An antibody against this site on the 50S ribosomal protein L13 from the Parcubacteria group faces a mixed chemical surface. Nonpolar side chains lie among charged residues and exposed backbone groups, so a binder must cover the former without leaving the latter short of hydrogen-bond partners.

Target sequence: MEPAHITIDATGKSMGRLATQVVRVLLGKHTPEYKRNLQQVCPLVSIEHIDAVRFTGKKLSQKVYRYHTGYMGHLKEIKVKALFAAKPSAVFMHTIRGMLPKNNQRDKLLKNIIFT

Starting antibody Fv: VH: QVQLVQSGAEVKKPGSSVKVSCKASGYTFTNSEFHWVRQAPGQGLEWMGIIIPRSDNAYYNQRFKGRVTITADESTSTAYMELSSLRSEDTAVYYCARSSVYRPYELYWGQGTLVTVSS VL: DIVMTQTPLSLSVTPGQPASISCRSSQSVVDSNGKTYLHWYLQKPGQSPQLLIYKVSNRASGVPDRFSGSGSGTDFTLKISRVEAEDVGVYYCMQQLNQQLTFGQGTKLEIK

Predicted complex (target, then binder):
């Protein structure tokens, strides 16, 4: 029976390993449907203790996210270190988004992640 | 107050289908998991399947796969269970049960819907 | 499939006496995080099931402290320290691993 709701404890895991684990679950790479290139059922993924995830490395102090807030080139920056301190789930979601295929399914897959 | 109100009792012929509704109020519908569980007269509880509206996915007990369809309609905050090719042994009370996605172990049950299958 | 086996299937108890119900799973109900998804429900006559104990030993809101749960691995126990008339009904253990619910056969509790 394929699981409908998977819970993963983030405590002590690196951000990268946690993200890889979640991406594999969302894409169903461990299922027979994936190997046969069939439409896959995506489980709900609960991440426990995202505030206890390890997000380390020298790039953390230098990394920023850049985005536009409107039309005509209004560029904004957010330092990743500051965002992680305030809202680690947002950093995790940004990481996952960059790891998923850029298609019309990506936003649908991201909806399956919740933080408890 | 959080409530689950199910559709009324039904009497069906063998070979037909039944669709039971479960209207949820007082919940954020997309933060819910809805289970369907049945209980034949004098018997125990039997899980039929789950729908998770956030992921728009339904999962079924293998014993029912092929005969049961579970759906959800966010606009009406209603979950549905349809059982096809009814047999006399499908006579049972059918329950919906809801949990939040955050506390999946805390199920709250509807009042139950009696479905009677008789010739 | 995980099979849940309850013993006894029927229990007749004098008011004020203790009762104990066992539940055994055919395989582990512990998830990859070490959490045990074993719960106890009571179905009183003519009613929907209601949660008593979740995750082995946690009492649900409003459940009297005379109810307690214990166990680990595949063996679990529900205890009622002093049975009262309102405790009559059918008790079910339920596993919720992988979001597939499986119930024990039920234990009918009656007052002697």
């Amino acid at each position: 029976m394929e699981p409908a709701h998977i819970t993963i404890d983030a405590t002590g895991k690196s951000m990268g390993r946690l993200a890889t684990q979640v991406v594999r679950v969302l894409l169903g790479k461990h299922t027979p449907e994936y190997k046969r290139n069939l439409q896959q059922v995506c489980p709900l993924v609960s991440i426990e203790h995202i505030d206890a995830v390890r997000f380390t490395g020298k790039k953390l102090s230098q990394k920023v996210y850049r985005y536009h807030t409107g039309y005509m080139g209004h560029l904004k920056e957010i330092k990743v270190k500051a965002l992680f301190a305030a809202k680690p789930s947002a950093v995790f979601m940004h990481t996952i988004r960059g790891m998923l295929p850029k298609n019309n399914q990506r936003d649908k897959l991201l909806k399956n992640i919740i933080f408890t | 107050q959080v409530q689950l109100v199910q559709s009324g009792a039904e009497v069906k012929k063998p070979g037909s289908s039944v669709k039971v509704s479960c209207k949820a109020s007082g919940y954020t519908f997309t933060n819910s998991e809805f289970h369907w569980v049945r209980q034949a007269p004098g018997q125990g509880l039997e899980w039929m399947g789950i729908i998770i509206p956030r992921s728009d996915n339904a999962y079924y007990n293998q014993r029912f796969k092929g005969r049961v369809t579970i759906t959800a309609d966010e606009s009406t905050s209603t979950a549905y269970m349809e059982l096809s090719s009814l047999r006399s042994e499908d006579t049972a009370v059918y329950y919906c049960a809801r949990s939040s996605v955050y506390r999946p172990y805390e199920l709250y049950w509807g009042q139950g819907t009696l479905v009677t299958v008789s010739s | 499939d995980i099979v849940m086996t309850q013993t006894p299937l029927s229990l007749s108890v004098t008011p004020g006496q203790p009762a104990s119900i066992s539940c055994r799973s055919s395989q582990s109900v512990v998830d990859s995080n070490g959490k045990t998804y074993l719960h106890w429900y009571l179905q009183k006559p003519g009613q929907s099931p209601q949660l008593l104990i979740y995750k082995v030993s946690n009492r649900a809101s409003g459940v009297p402290d005379r109810f307690s749960g214990s166990g680990s691995g595949t063996d679990f126990t529900l205890k009622i320290s002093r049975v009262e008339a309102e405790d009559v009904g059918v008790y079910y253990c339920m596993q919720q691993l992988n979001q597939q619910l499986t119930f024990g056969q039920g234990t009918k509790l009656e007052i002697k």

All structures and effects on binding described here are computed estimates that have not been tested by experiment. Residues prefixed H: or L: belong to the antibody's heavy or light chain, and unprefixed residues to the target, with numbering sequential along each chain. Each candidate is built on and compared with the reference, the best design so far.

The first candidate combines H:Y59F, H:V101W, L:Q99W and L:Q100I and is predicted to be severely damaging. In the starting design, H:Tyr59 rests against Pro3, Ala4 and Val41, H:Val101 against Leu44 and Ile114, L:Gln99 against His5, and L:Gln100 against Met1. The candidate cannot be placed reliably on the target. Two tryptophans may crowd sites that held smaller side chains, but no single replacement can be blamed.

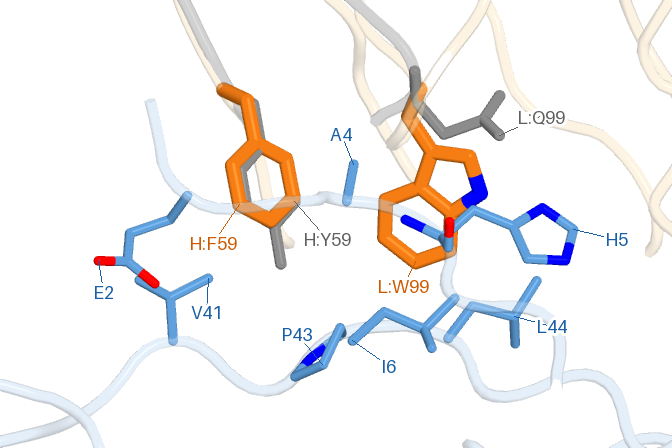
H:Y59F and L:Q99W are laid onto the reference pose near Ala4, His5 and Val41, with old side chains gray, new ones orange and target residues blue. In every panel, a dashed line is a polar contact in that particular model; the description keeps to bonds found in a majority of the models.

On its own, H:N57S is predicted to destabilize the complex. H:Asn57 lies against Val41 and forms a hydrogen bond with the Cys42 backbone. The shorter serine may reach these partners less easily in this background, although there is no dependable model of its contacts.

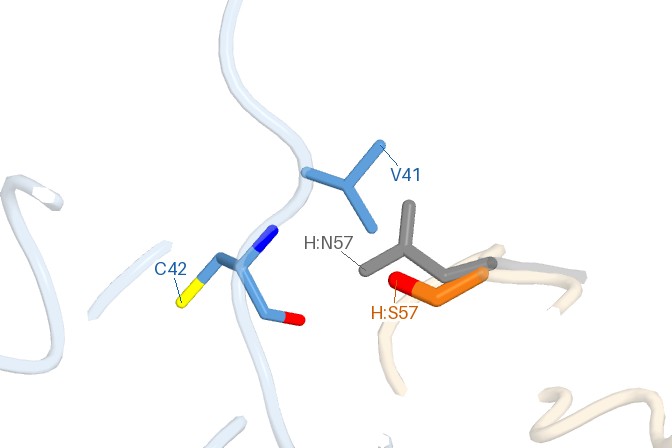
H:N57S is overlaid on the reference pose beside Val41 and Cys42.

The replacement L:Q100L is predicted to be advantageous and gives a new reference. Glutamine and leucine both contact Met1, but leucine offers a hydrocarbon surface that probably suits the nonpolar methionine side chain better than an amide does. Nearby, L:Asn98 gains a backbone-to-backbone hydrogen bond with His5.

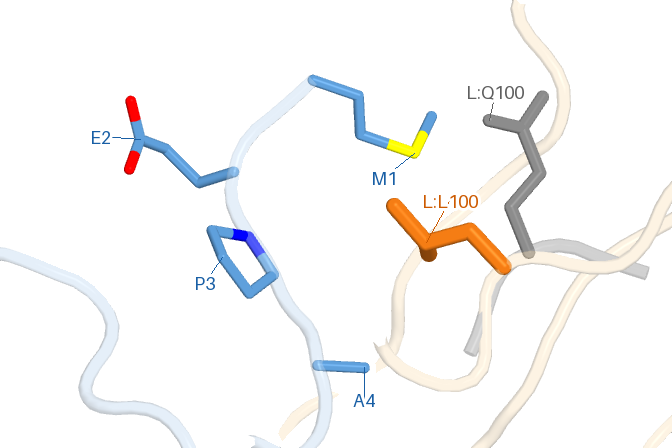
L:Q100L is shown with target residues Met1 to Ala4.

At the same position, L:L100D is predicted to destabilize the complex greatly, so leucine stays. With the leucine that covered Met1 removed, no convincing bound arrangement emerges. Aspartate is similar in size, but its charge is costly to take out of water, which fits an apparent preference here for nonpolar over polar over charged.

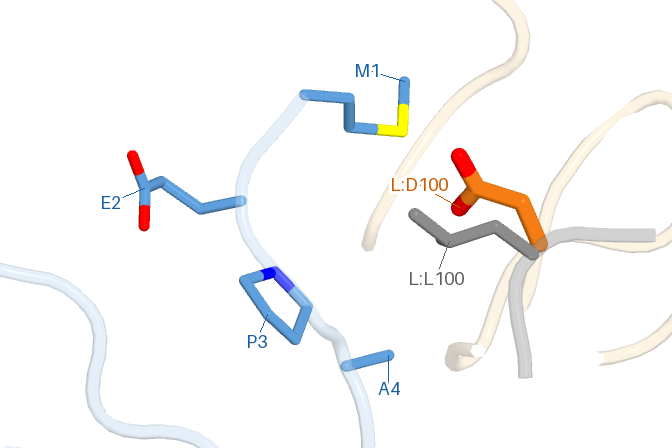
L:L100D is superimposed on the reference pose near Met1 and Glu2.

Together, H:I50L, H:R54Y, H:Y59K and L:N98W are predicted to be highly damaging. H:Ile50 only grazes Ala4, but H:Arg54 contacts Leu44 and Ile114 and hydrogen-bonds to the Lys111 backbone. H:Tyr59 covers Pro3, Ala4 and Val41, while L:Asn98 touches Pro3 and pairs with the backbone of Ala4 and His5. Several attachment points thus change at once, and the candidate's uncertain placement leaves their separate roles unresolved.

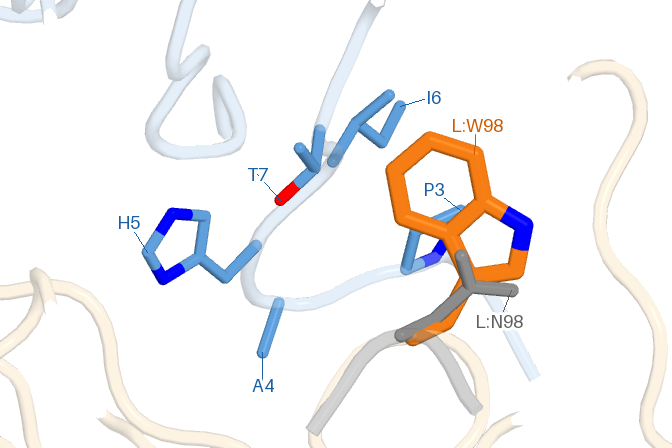
L:N98W is laid onto the reference pose alongside Pro3 to Thr7.

The next candidate, L:N33F, is predicted to be damaging. L:Asn33 hydrogen-bonds to the backbone of Thr7 and Asp9 and lies against Ile8 and Asp9. Phenylalanine contacts Ile8 and Lys13 but cannot make those bonds, and the backbone bond between L:Asn98 and His5 also disappears. The ring's packing apparently does not repay the lost polar interactions.

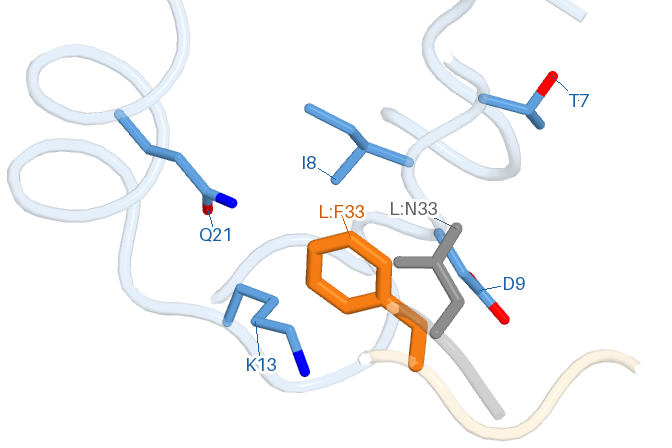
L:N33F is shown near Thr7, Ile8, Asp9 and Lys13.

Pairing H:E33L with H:S55Y is predicted to destabilize the complex severely. In the reference, H:Glu33 touches and hydrogen-bonds to His5, and H:Ser55 lightly brushes Cys42 and Asn112. The new contacts cannot be assigned with confidence. Leucine cannot keep the bond to His5, and tyrosine may be too large for the serine's place, but the two effects are not separated.

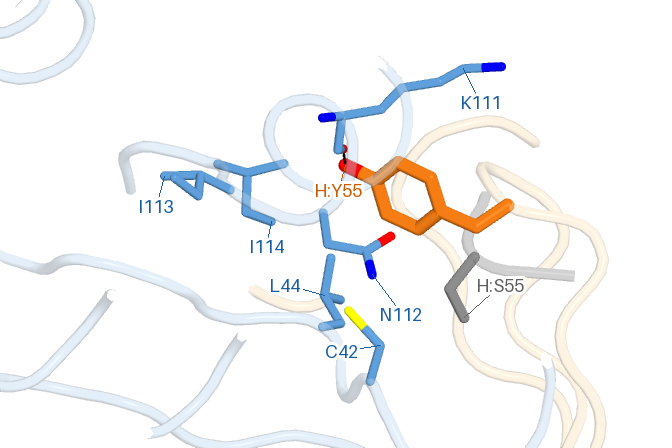
H:S55Y is shown with Cys42, Leu44, Lys111 and Asn112.

H:Y59I is predicted to be tolerated, with essentially no change, and is not carried forward. The tyrosine's contacts with Pro3, Ala4 and Val41 give way to isoleucine contacts with Met1 and Ala4, and H:Ile50 settles against Ala4. One set of nonpolar contacts seems to substitute for another.

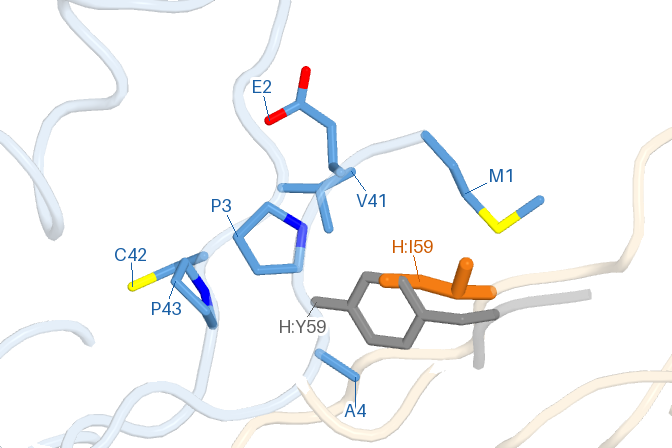
H:Y59I is shown among Met1, Pro3, Ala4 and Val41.

In the third heavy-chain binding loop, H:R103N is predicted to stabilize the complex and joins the reference. Neither arginine nor asparagine makes persistent contact with the target, so the contacts do not explain the gain. An indirect effect on loop shape or overall charge is possible.

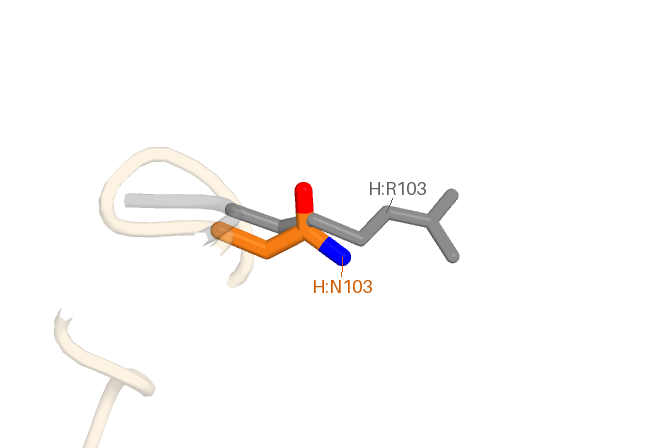
H:R103N is shown with no target residue close enough to be drawn.

The combination of H:E33L and L:Q99N is predicted to be advantageous, and both replacements are adopted. H:Leu33 gives up the glutamate's hydrogen bond to His5 and only skims His5 and Leu44. L:Asn99 keeps the glutamine's contact with His5 and adds a hydrogen bond to it, which may compensate. H:Ser55 also gains a hydrogen bond to Asn112, while H:Ile52 and H:Arg54 lose contact with Leu44, and L:Asn33 with Ile8. H:Leu33 can therefore be accommodated, which casts suspicion on H:S55Y in the earlier pair, although the backgrounds differ.

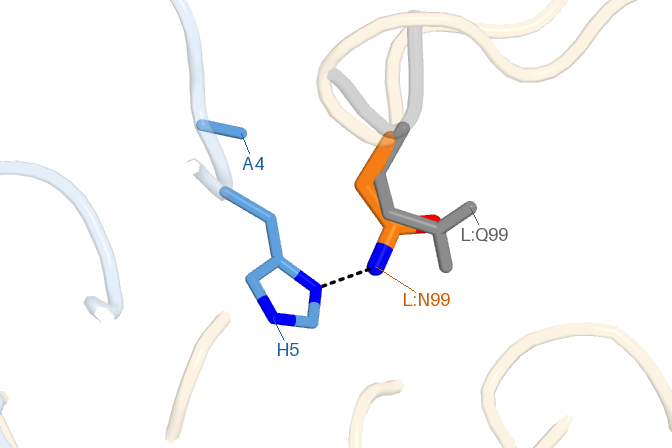
L:Q99N is shown beside Ala4 and His5.

A candidate carrying H:N57S, L:Q96N, L:N98G and L:N99G is predicted to be roughly neutral, leaving the reference unchanged. H:Ser57 retains the bond to the Cys42 backbone but not the Val41 contact, and neither residue at L:96 steadily engages the target. L:Gly98 loses the Pro3 contact, while L:Gly99 loses the hydrogen bond to His5 and makes only glancing contact with Ala4 and His5. The backbone bonds from L:98 to Ala4 and His5 survive, suggesting that much of this loop's hold comes from its main chain.

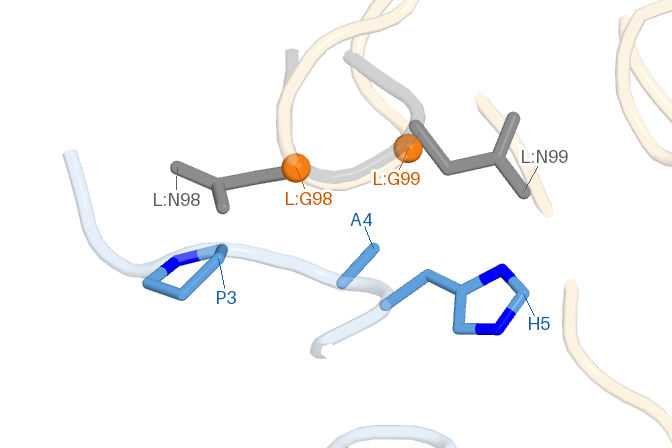
L:N98G and L:N99G are shown with Pro3, Ala4 and His5.

Introducing H:N57Y, H:Y59N, H:Y102I and L:K35F is predicted to be strongly damaging. In the reference, H:Asn57 and H:Tyr59 both contact Val41 and bond to the Cys42 backbone, H:Tyr102 lies on Ile114 and Thr116, and L:Lys35 forms a salt bridge with Glu48. No trustworthy binding geometry is found for the candidate. Phenylalanine cannot form the salt bridge and two contacting rings are removed, so several losses may contribute.

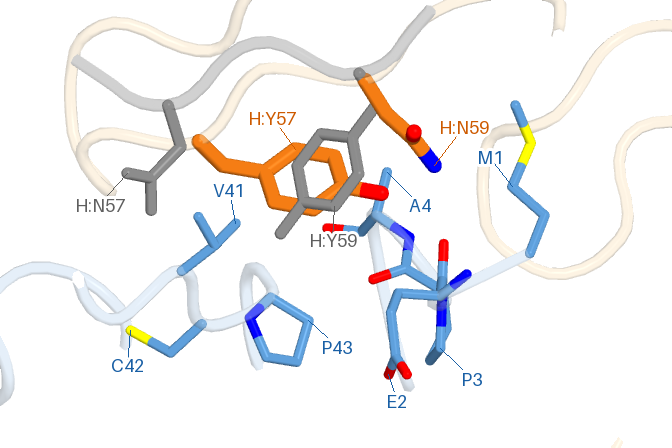
H:Y59N and H:N57Y are overlaid on the reference pose near Pro3, Ala4, Val41 and Cys42.

The set H:P53V, H:N57S, L:N98Y and L:N99Q is predicted to stabilize the complex and becomes the reference. H:Val53, like the proline, has no lasting target contact, but its neighbors shift: H:Ile52 trades Ala4 for Pro43 and Leu44, and H:Arg54 now leans on Lys111. H:Ser57 keeps the Val41 contact without the Cys42 bond. L:Tyr98 preserves the Pro3 contact and the backbone pairing, and the restored L:Gln99 touches His5 without a hydrogen bond. Removing the proline may let the heavy-chain loop fit more closely, but the gain cannot be assigned to one replacement.

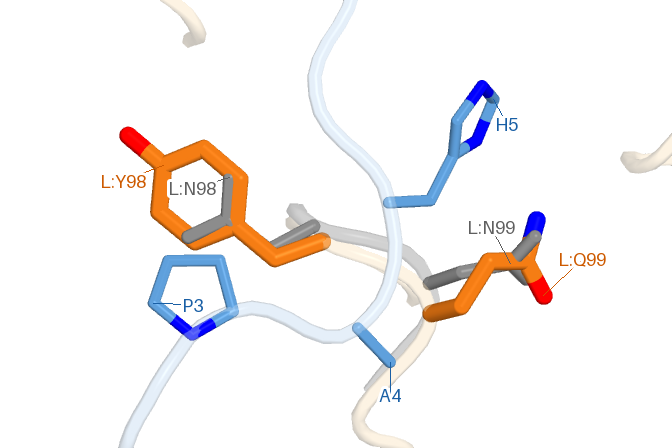
L:N98Y and L:N99Q are shown next to Pro3, Ala4 and His5.

With H:R54F, H:S57F, H:Y59V and L:Y98M, the complex is predicted to be greatly destabilized. Its geometry is too uncertain to read new contacts from. Phenylalanine cannot reproduce the bond from H:Arg54 to the Lys111 backbone, and valine lacks both the ring and the hydroxyl of H:Tyr59, which spans Glu2 to Ala4, Val41 and Cys42 and bonds to the Cys42 backbone. Added bulk at H:57 beside Val41, or the altered partner for Pro3 at L:98, could also matter.

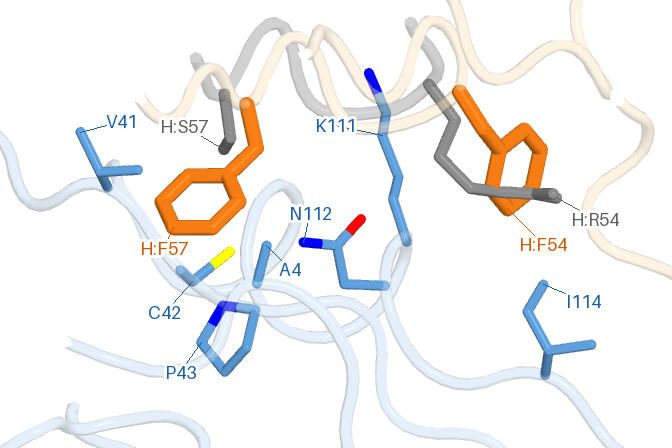
H:R54F and H:S57F are superimposed on the reference pose near Val41, Cys42, Lys111 and Ile114.

The single replacement L:D31R is predicted to be severely damaging and is not kept. Aspartate scarcely reaches Thr7, whereas arginine lies against it and forms a hydrogen bond. However, L:Asn33 loses its bond to the Thr7 backbone, and H:Tyr59 loses both its contact and its hydrogen bond with Cys42. The longer, oppositely charged side chain may gain its local contact by shifting the wider interface.

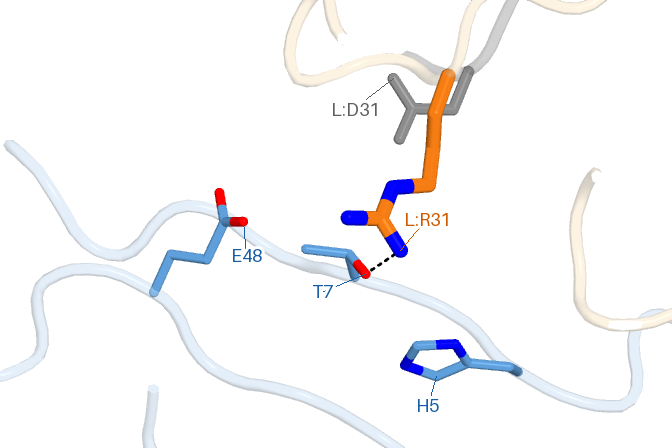
L:D31R is shown with His5, Thr7 and Glu48.

The best design overall carries H:E33L, H:P53V, H:N57S, H:R103N, L:N98Y and L:Q100L. It is predicted to form a far more stable complex than the starting design, and its interface is modeled with confidence.

Final sequence: VH: QVQLVQSGAEVKKPGSSVKVSCKASGYTFTNSLFHWVRQAPGQGLEWMGIIIVRSDSAYYNQRFKGRVTITADESTSTAYMELSSLRSEDTAVYYCARSSVYNPYELYWGQGTLVTVSS VL: DIVMTQTPLSLSVTPGQPASISCRSSQSVVDSNGKTYLHWYLQKPGQSPQLLIYKVSNRASGVPDRFSGSGSGTDFTLKISRVEAEDVGVYYCMQQLYQLLTFGQGTKLEIK

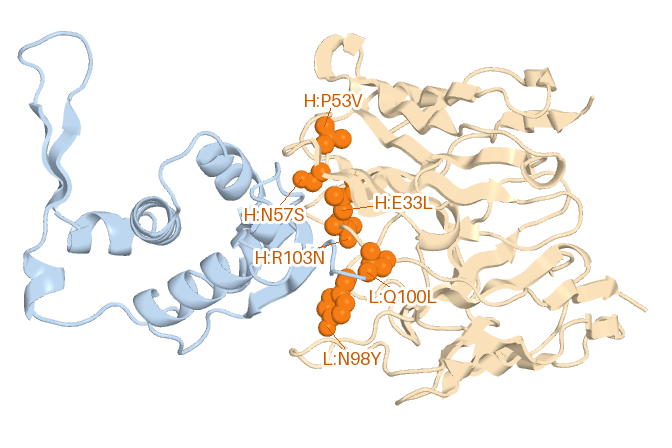
The whole final complex is shown with the target in pale blue, the antibody in pale orange and the side chains that differ from the start as orange spheres.

Against this target, the predictions favor nonpolar packing combined with hydrogen bonds to exposed backbone. At the target's N-terminus, they favor leucine at L:100 against Met1, main-chain pairing of L:98 with Ala4 and His5, and a small amide at L:33 for the Thr7 backbone. The side chains at L:98 and L:99 have more latitude, and the best design uses tyrosine and glutamine. On the heavy chain, H:59 suits a side chain with ample nonpolar surface, either tyrosine or isoleucine, while H:Leu33, H:Ile52, H:Val101 and H:Tyr102 cover Leu44 and Ile114. The best design also retains H:Arg54 for the Lys111 backbone, a small polar H:Ser55 for Asn112 and a positive L:Lys35 for Glu48, though none is tested alone. Outside the contact surface, asparagine is preferred to arginine at H:103.

The predictions disfavor aspartate at L:100, phenylalanine at L:33 and arginine at L:31, and they accept serine at H:57 only alongside other replacements. They also argue against replacing H:Tyr59 while adding bulky aromatic residues at other contact positions.